# Antibody substitutions at the interface with an ASCH domain-containing protein

The target is an ASCH domain-containing protein from unclassified Candidatus Gracilibacteria.

Target sequence: MKNEKKVLTLRICGPGFEKLAKGETKYKYREVKSFWETRLFDKKGNPKEYDEIHIINGYKTTSPKAIFEFGGLEGTEEYNGKTCFKIKLGKMLEIQNYDLGK

Starting antibody Fv, numbered sequentially along each chain: VH: QVQLVQSGAEVKKPGASVKVSCKGSGYTFFESYMHWVRQAPGQRLEWIGEIDPFTGEPRYNQKFKGRVTLTVDISASTAYMELSSLRSEDTAVYYCARTGDSGMAMGIWGQGTLVTVSS VL: DVVMTQSPLSLPVTPGEPASISCRSSQSVLAGFFGNRLNWYLQKPGQSPQLLIYGASNRASGVPDRFSGSGSGTDFTLKISRVEAEDVGVYYCMQGYEIPHTFGQGTKVEIK

Backbone model:
Amino acid sequence: MKNEKKVLTLRICGPGFEKLAKGETKYKYREVKSFWETRLFDKKGNPKEYDEIHIINGYKTTSPKAIFEFGGLEGTEEYNGKTCFKIKLGKMLEIQNYDLGK
Amino acid sequence: QVQLVQSGAEVKKPGASVKVSCKGSGYTFFESYMHWVRQAPGQRLEWIGEIDPFTGEPRYNQKFKGRVTLTVDISASTAYMELSSLRSEDTAVYYCARTGDSGMAMGIWGQGTLVTVSS
Amino acid sequence: DVVMTQSPLSLPVTPGEPASISCRSSQSVLAGFFGNRLNWYLQKPGQSPQLLIYGASNRASGVPDRFSGSGSGTDFTLKISRVEAEDVGVYYCMQGYEIPHTFGQGTKVEIK
Repeated sequence: MKNEKKVLTLRICGPGFEKLAKGETKYKYREVKSFWETRLFDKKGNPKEYDEIHIINGYKTTSPKAIFEFGGLEGTEEYNGKTCFKIKLGKMLEIQNYDLGK
Repeated sequence: QVQLVQSGAEVKKPGASVKVSCKGSGYTFFESYMHWVRQAPGQRLEWIGEIDPFTGEPRYNQKFKGRVTLTVDISASTAYMELSSLRSEDTAVYYCARTGDSGMAMGIWGQGTLVTVSS
Repeated sequence: DVVMTQSPLSLPVTPGEPASISCRSSQSVLAGFFGNRLNWYLQKPGQSPQLLIYGASNRASGVPDRFSGSGSGTDFTLKISRVEAEDVGVYYCMQGYEIPHTFGQGTKVEIK
């Protein structure tokens, strides 16, 4: 029996990490495209289940990282002129490589 | 423009192995699954397997499991299919195909690679 | 494995007339968010396959509107409203619902 956590990883760049680190971000949006379709659904169209969602600000092992409970896929909606998946962030569990005192 | 360019035709003896390459350009290579499909002369298309370039994890048609290996080299934007223990019935044109932007359908195809297995 | 069965296997046509190709799957290919995981491909003589229809009824980019797909569950149809000479080739349906993905036998469309 496997007991490993199932993790959805999102990478971001830029200033949005500060708001997320303060717990002010409730949702992340990703355009409906094959990359996200394969991460959010199995081939039979069932939503994949995840334990955690990891938000990493950059592409280095030292990049700031925030860990949340996976809050679920809440369908799709228009976001910035595109149809996007609406992904809910649950409770923030941990933050790494980031100094909130800035 | 999105393109998939495959390696050239191969002639092999029974029992040998063949490794076909598929180089992607015009898109971010890890964002699309790569599929492999073959077509023996006069026969229907046959799905061999797929690989998620983001994770490197393949999935195979059970018919080929144990003889086929799918891999990727992200830095070269290239996918590979290796088929071992070749038999005459493996003579076919081998295609790579990536998923398009929506619907997870094989929307972009390589030009095909003829593999001939003969004594 | 899901078996895909096409009919007819050979379809001689006169240019300007309609054409219709049937595809049946041995089980439902309806896949929730994705709808029917049923695709249509055209392989023109000497060419790689090209995607025509995905999700049973959605035309791929650049595909003329004379091509249309319909059906649900296990029974699917590709229609060409007015066949043109460039439409000759072999048409395949394919299911993406379950591994291994499987193709129909093909329908050869040719000018009579």

All structures and effects described here are computed predictions, not measurements, and real binding may differ.

## Light CDR3 and target K43

Relative to the starting parent, light G96H is predicted to make the antibody a far poorer binder. Light G96 only grazes target K43, and with histidine in its place the complex cannot be modeled with confidence. There are no new contacts to inspect, but a side chain may not fit here, or the loop may need the backbone freedom of glycine. The parent stays as it is.

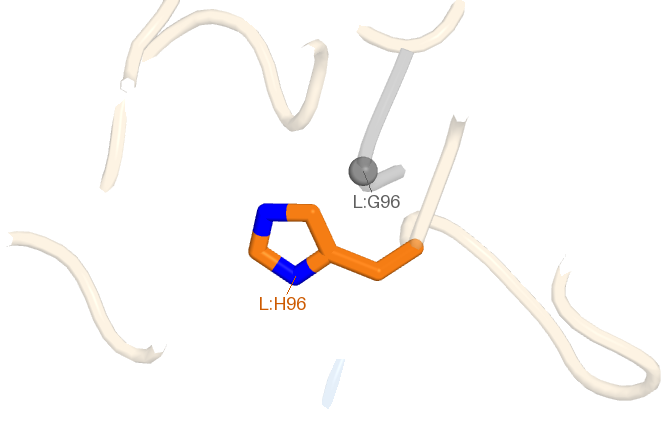
Light G96H, with no target residue near enough to draw; close-ups show the old side chain in gray, the new one in orange and target residues in blue. Only one of the repeated predictions is pictured each time, with dashes for its possible hydrogen bonds; some don't hold up in repeat predictions, and the text doesn't count them.

Modeling suggests that, with light H101D, the antibody gains affinity for the target. The histidine lies against target K43 and hydrogen-bonds to it, whereas aspartate forms a salt bridge. A full negative charge is probably the better partner for this lysine. The backbone of light F33 also gains a hydrogen bond to target G45, and that of light G96 to target K43, while heavy D101 loses a bond to target S34. This variant becomes the parent.

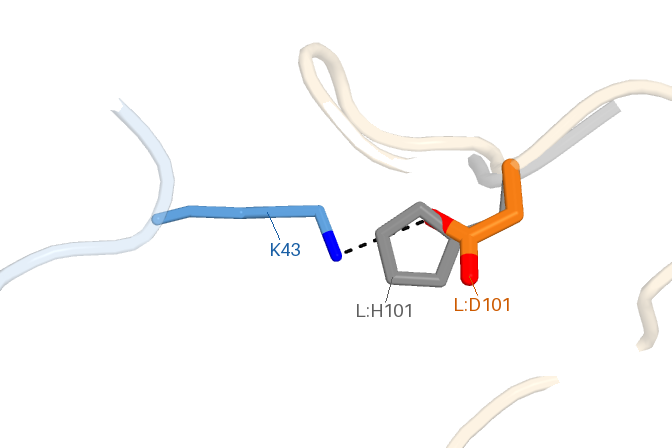
Light H101D with target K43.

## The heavy loops along the target helix

Heavy Y33I, in CDR1, is expected to strengthen the complex. Both side chains rest against target T38, so the contacts do not explain the gain, though compact, nonpolar isoleucine may suit the threonine's methyl group better than a large ring does. Heavy M104 loses its contact with target T38, and light G96 its bond to target K43. The substitution is carried forward.

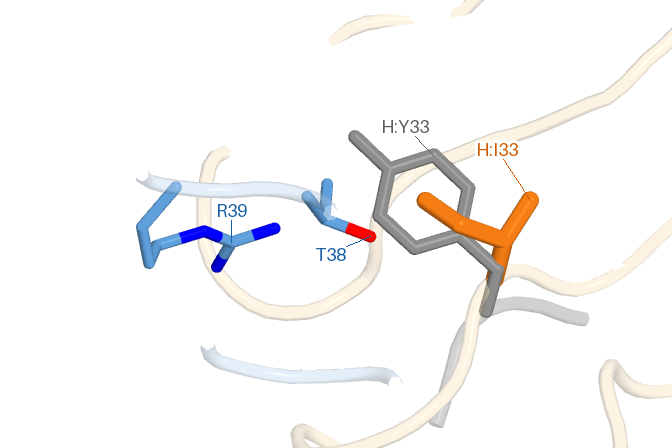
Heavy Y33I with target T38 and R39.

For binding to the target, heavy D52Q is predicted to be harmful. This CDR2 aspartate forms a salt bridge with target R39 on the helix, while neutral glutamine hydrogen-bonds to target T38 instead. The heavy M104 and light G96 contacts just lost both return, yet apparently none of this replaces the charge pair. The parent keeps its aspartate.

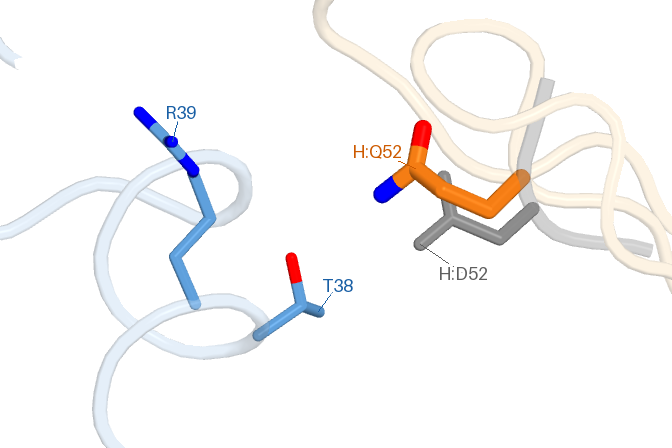
Heavy D52Q with target T38 and R39.

Compared with the parent, heavy S102V gives a roughly equivalent binder in the predictions. The CDR3 serine brushes target S34 and E37. Valine extends that reach to target V32 and K33, but every contact remains faint, which may be why swapping a hydroxyl for a nonpolar group matters little. The variant is set aside.

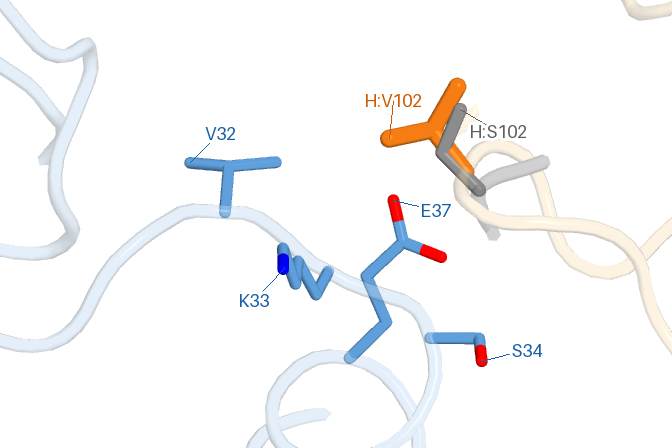
Heavy S102V with target V32, K33, S34 and E37.

With heavy E31R/F54S/G100A and light A31F, modeling suggests a large loss of affinity. Heavy E31 had leaned on target F35, whereas arginine ends up near the like charge of target R30. Heavy F54 had covered target F35 and R39, and serine instead makes a backbone hydrogen bond to target R11. Heavy position 100 stays at the fringe of target S34, while light position 31 trades target K44 for E37, T38, F41, D42 and K43.

The antibody shifts on the target, breaking the salt bridge from heavy E50 to target K43 and moving heavy F30 and I33 onto other partners. No single substitution can be blamed, and none is kept.

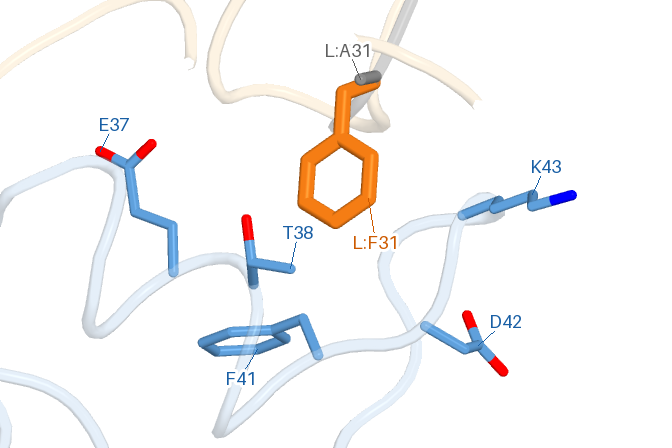
Light A31F with target E37, T38, F41, D42 and K43, the old binder laid onto the new pose.

## The heavy and light CDR3 loops

Heavy M104N is expected to leave the strength of the complex about unchanged. Methionine lies along target E37, and the shorter, polar asparagine hydrogen-bonds to target S34 instead. Heavy D101 loses its backbone bond to target S34, while light G96 gains one to target K43. These exchanges seem to balance, and the parent retains methionine.

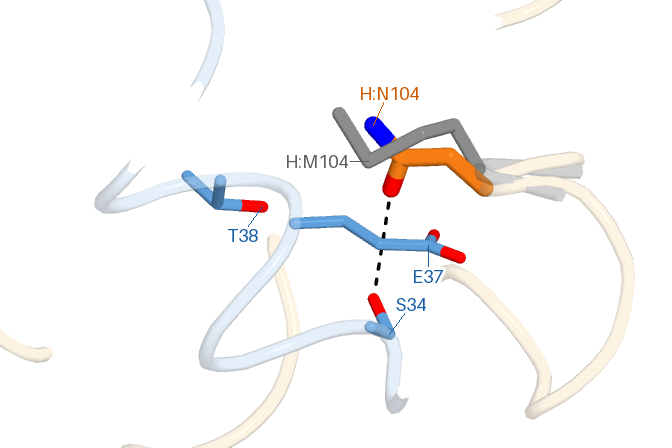
Heavy M104N with target S34, E37 and T38.

For predicted binding, light G96Y is very harmful. As with histidine, replacing the glycine at the edge of target K43 leaves no reliable model of the complex. Both rings fare badly, which suggests tight space or a backbone shape that needs glycine. Small side chains are untested, and the glycine stays.

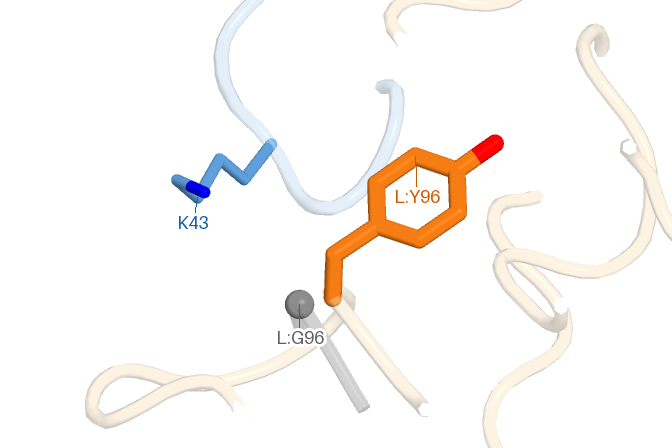
Light G96Y with target K43.

Relative to the parent, heavy D101E makes an equivalent binder, as modeled. Aspartate and glutamate form the same backbone-to-backbone hydrogen bond with target S34. That bond does not use the side chain, so an extra methylene presumably has little to alter. The parent is unchanged.

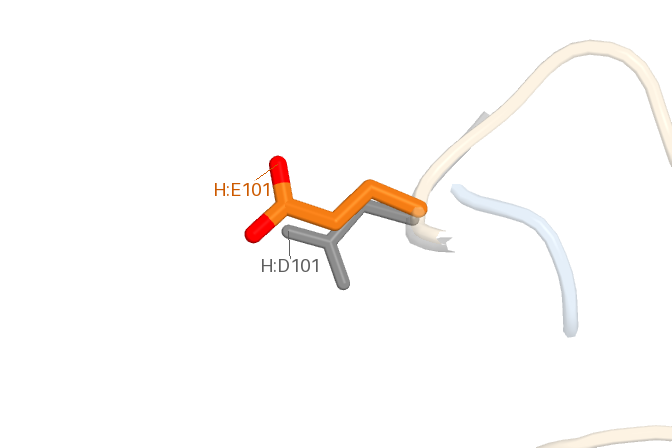
Heavy D101E, with no target residue near enough to draw.

Modeling suggests that, with light Y97W, the antibody retains about the same affinity. Tyrosine and tryptophan both lie against target K44. Either ring offers a flat face for a lysine's long side chain, and the larger one appears to add nothing. Tyrosine remains in the parent.

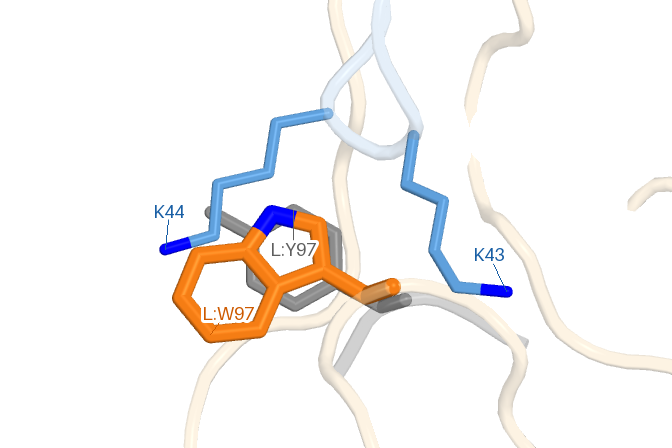
Light Y97W with target K43 and K44.

Heavy D101S is expected to leave the complex about as stable as before. The backbone bond to target S34 fades to a glancing contact, while light G96 gains a backbone bond to target K43. Taken with the glutamate variant, this suggests that neither charge nor exact length is critical at heavy position 101. Serine is not adopted.

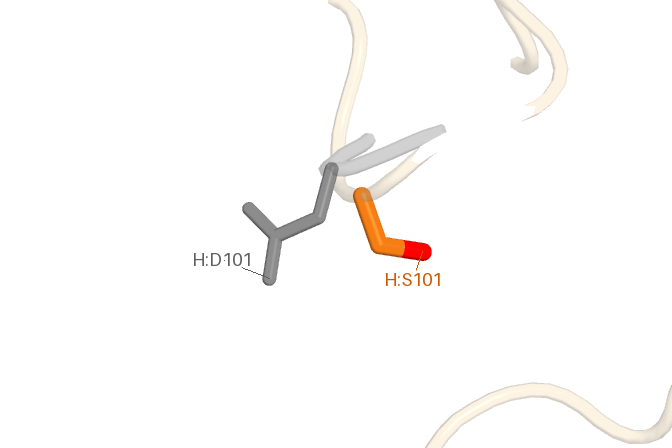
Heavy D101S, with no target residue close enough to be shown.

## The target helix and the loops beside it

For binding, heavy I33L/F54Y/M104D with light F34L is predicted to be severely harmful. The leucines preserve their predecessors' contacts, heavy L33 with target T38 and light L34 with target E37, F41 and G45. Heavy Y54 still meets target R39 and adds a hydrogen bond to target T9, but leaves target F35. Heavy D104 gives up target E37 and only skims target S34. Light F33 and R37 also lose their hydrogen bonds to the target backbone.

Lost aromatic contact could contribute, as could placing an acid near target E37, since neutral asparagine is tolerated at heavy position 104. The causes cannot be separated, and the parent stands.

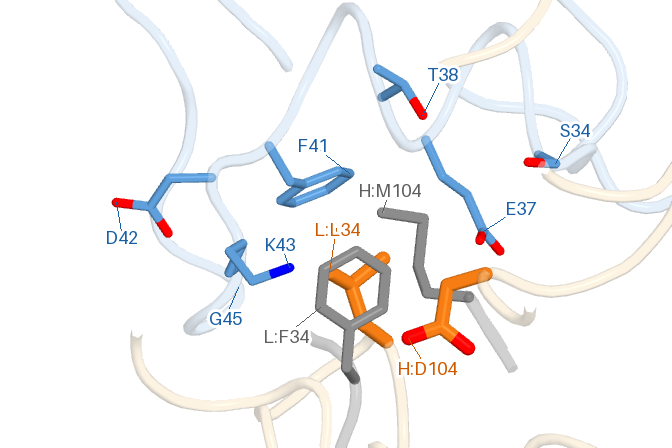
Light F34L and heavy M104D with target S34, E37, T38, F41, D42, K43 and G45.

Against the parent, heavy F54Y/D101E with light G32P/D101N gives a far poorer predicted binder. Its placement on the target is too uncertain to read contacts from. In the parent, heavy F54 covers target F35 and R39, light G32 sits loosely by target K44 and G45, and light D101 pairs with target K43. Asparagine removes that pairing charge, proline restricts the light CDR1 backbone, and tyrosine adds a polar hydroxyl. Any of these might matter, whereas heavy D101E has little effect alone. The variant is dropped.

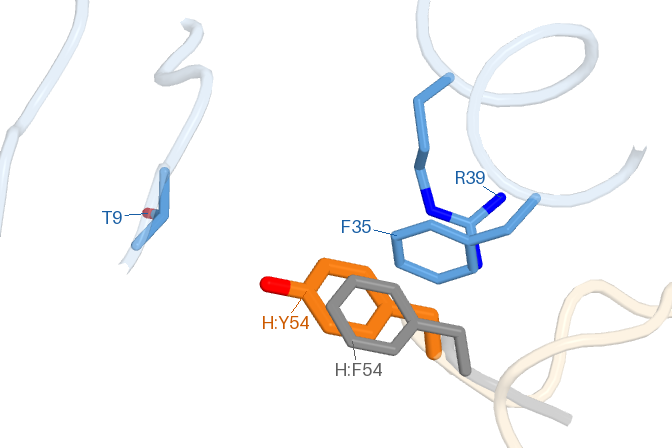
Heavy F54Y with target T9, F35 and R39.

Modeling suggests that, with heavy D52G, the antibody loses affinity. The salt bridge to target R39 disappears, and glycine makes no lasting contact in its place. Heavy F54 also comes away from target R39, and heavy F30 from target F35. Since glutamine and glycine both fall short, the negative charge is probably what counts, and aspartate stays.

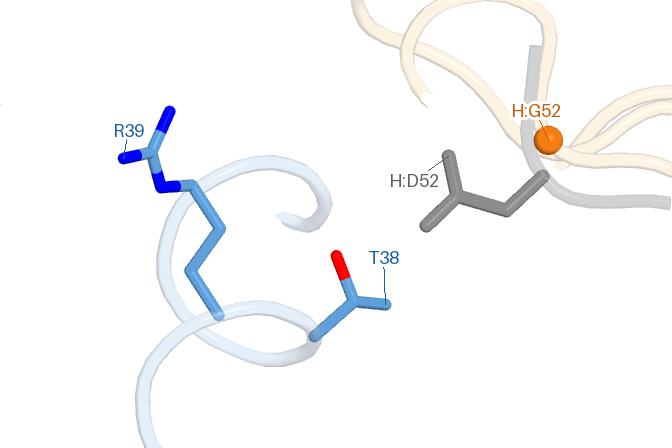
Heavy D52G with target T38 and R39.

Heavy S32Y/T99N/D101E/S102V is expected to strengthen the complex. Heavy S32 has no stable partner on the target, but tyrosine reaches far enough to rest on target S34. Heavy N99 gives up the threonine's hydrogen bond to target S34 and only brushes that residue and target T38. Heavy E101 keeps the backbone bond to target S34, and heavy V102 now settles against target V32. Light E98 also draws closer to target K44.

Broader packing around the start of the helix is a plausible explanation. Heavy D101E and S102V each change little alone, so the gain may come from the other substitutions or from the combination. All four pass into the new parent.

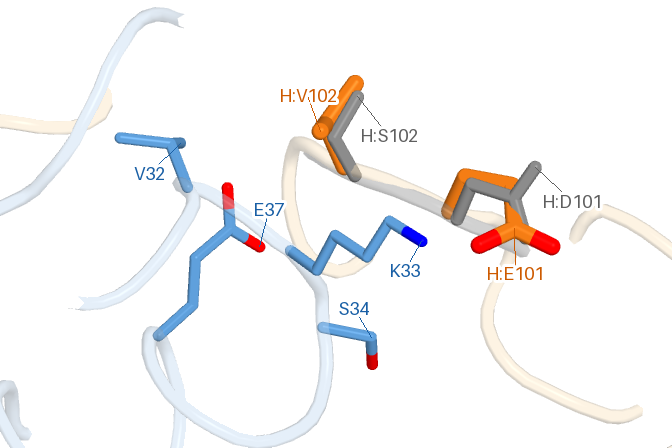
Heavy D101E/S102V with target V32, K33, S34 and E37.

## Around target K43 and K44

For binding to the target, light R37G is predicted to be inconsequential. This CDR1 arginine hydrogen-bonds to the backbone of target K43, but also brings a positive charge close to that lysine. Glycine removes both the bond and the repulsion, which may cancel out, and light G32 gains a backbone bond to target K44. The parent keeps arginine.

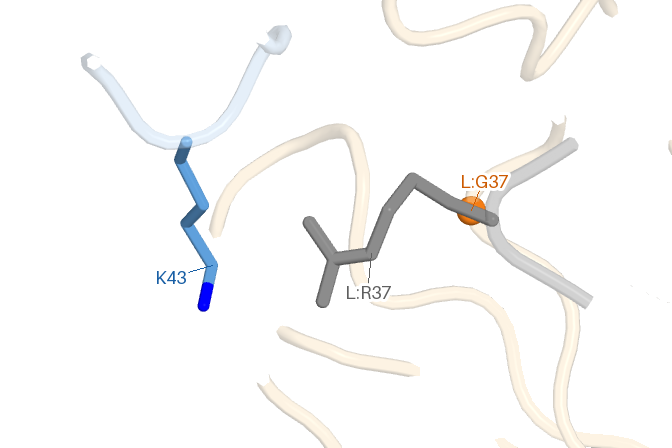
Light R37G with target K43.

Relative to the parent, heavy R59E yields a comparable binder in the predictions. The CDR2 arginine lies against target K43, while glutamate finds no consistent partner on the target. Reversing a charge near a lysine can look attractive, but no salt bridge forms here, and any electrostatic benefit may only offset the lost contact. The substitution is not kept.

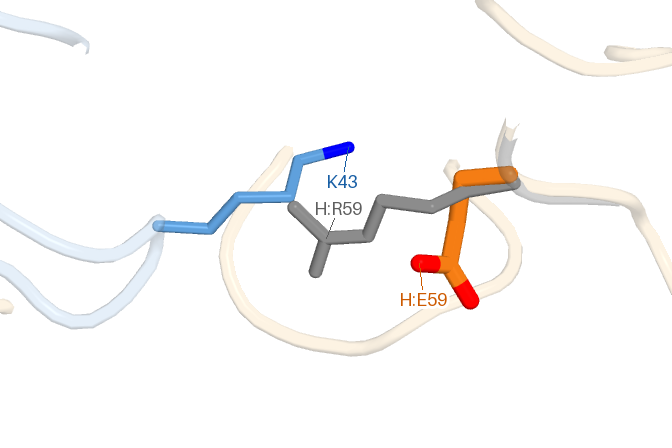
Heavy R59E with target K43.

With heavy E50L and light G32A/Y97E/I99D, modeling suggests that the antibody loses affinity. Heavy L50 still touches target K43 but cannot form the glutamate's salt bridge, while light D99 keeps the isoleucine's contact with that lysine and adds a bridge of its own. Light E97 scarcely reaches target K44, where the tyrosine ring had rested, and light A32 grazes target N46 in place of K44 and G45.

Light A31 also leaves target K44, and light F33 loses target G45 and F85 while gaining P47. The new salt bridge apparently does not repay these losses, though the share of each substitution is unknown. The parent is retained.

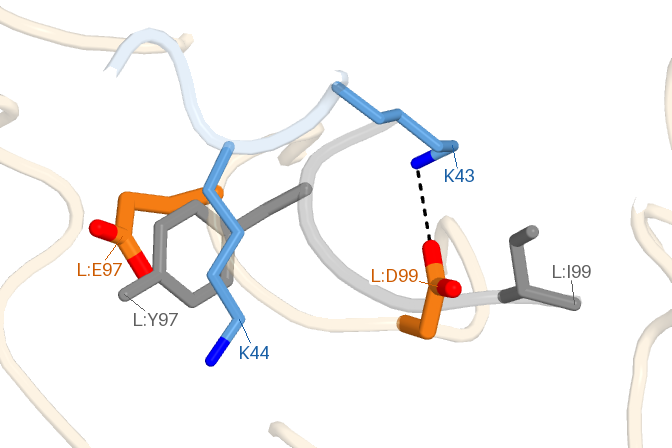
Light Y97E/I99D with target K43 and K44.

## The interface as a whole

The best design carries heavy S32Y/Y33I/T99N/D101E/S102V and light H101D. It is predicted to bind far better than the start, with moderate confidence in the modeled interface.

Its sequence: VH: QVQLVQSGAEVKKPGASVKVSCKGSGYTFFEYIMHWVRQAPGQRLEWIGEIDPFTGEPRYNQKFKGRVTLTVDISASTAYMELSSLRSEDTAVYYCARNGEVGMAMGIWGQGTLVTVSS VL: DVVMTQSPLSLPVTPGEPASISCRSSQSVLAGFFGNRLNWYLQKPGQSPQLLIYGASNRASGVPDRFSGSGSGTDFTLKISRVEAEDVGVYYCMQGYEIPDTFGQGTKVEIK

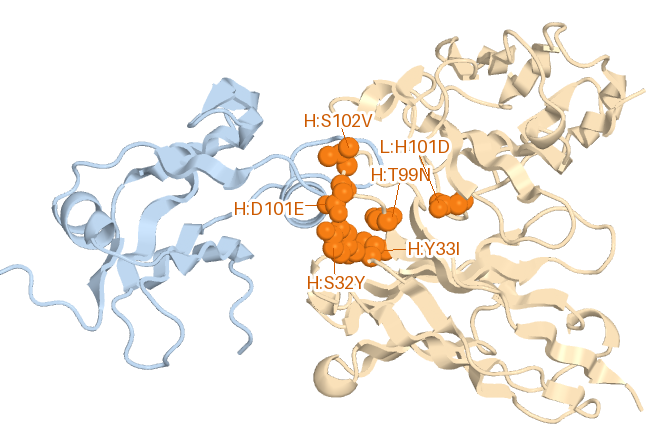
The whole final complex, with the target in pale blue, the binder in pale orange and side chains that differ from the start as orange spheres.

The predictions favor acids placed where they can pair directly with the target's basic residues: light D101 and heavy E50 with target K43, heavy D52 with target R39, and light E98 with target K44. Single substitutions support this at light 101 and heavy 52, while the other pairs rest mainly on modeled contacts.

Around those charges, the favored design uses nonpolar and aromatic side chains. Isoleucine is preferred to tyrosine at heavy 33, against target T38. Heavy F30 and F54 cover target F35, light F33 and F34 cover target F41, and either tyrosine or tryptophan serves at light 97 beside target K44. Heavy Y32 and V102 extend the interface over target S34 and V32, although their benefit appears only as part of a group.

Heavy positions 59, 101 and 104 and light position 37 tolerate the single substitutions tried. The predictions argue against a bulky ring at light 96 and against removing the acid at heavy 52. Less certainly, they discourage replacing heavy E50 or F54, since every combination that does so lowers predicted binding.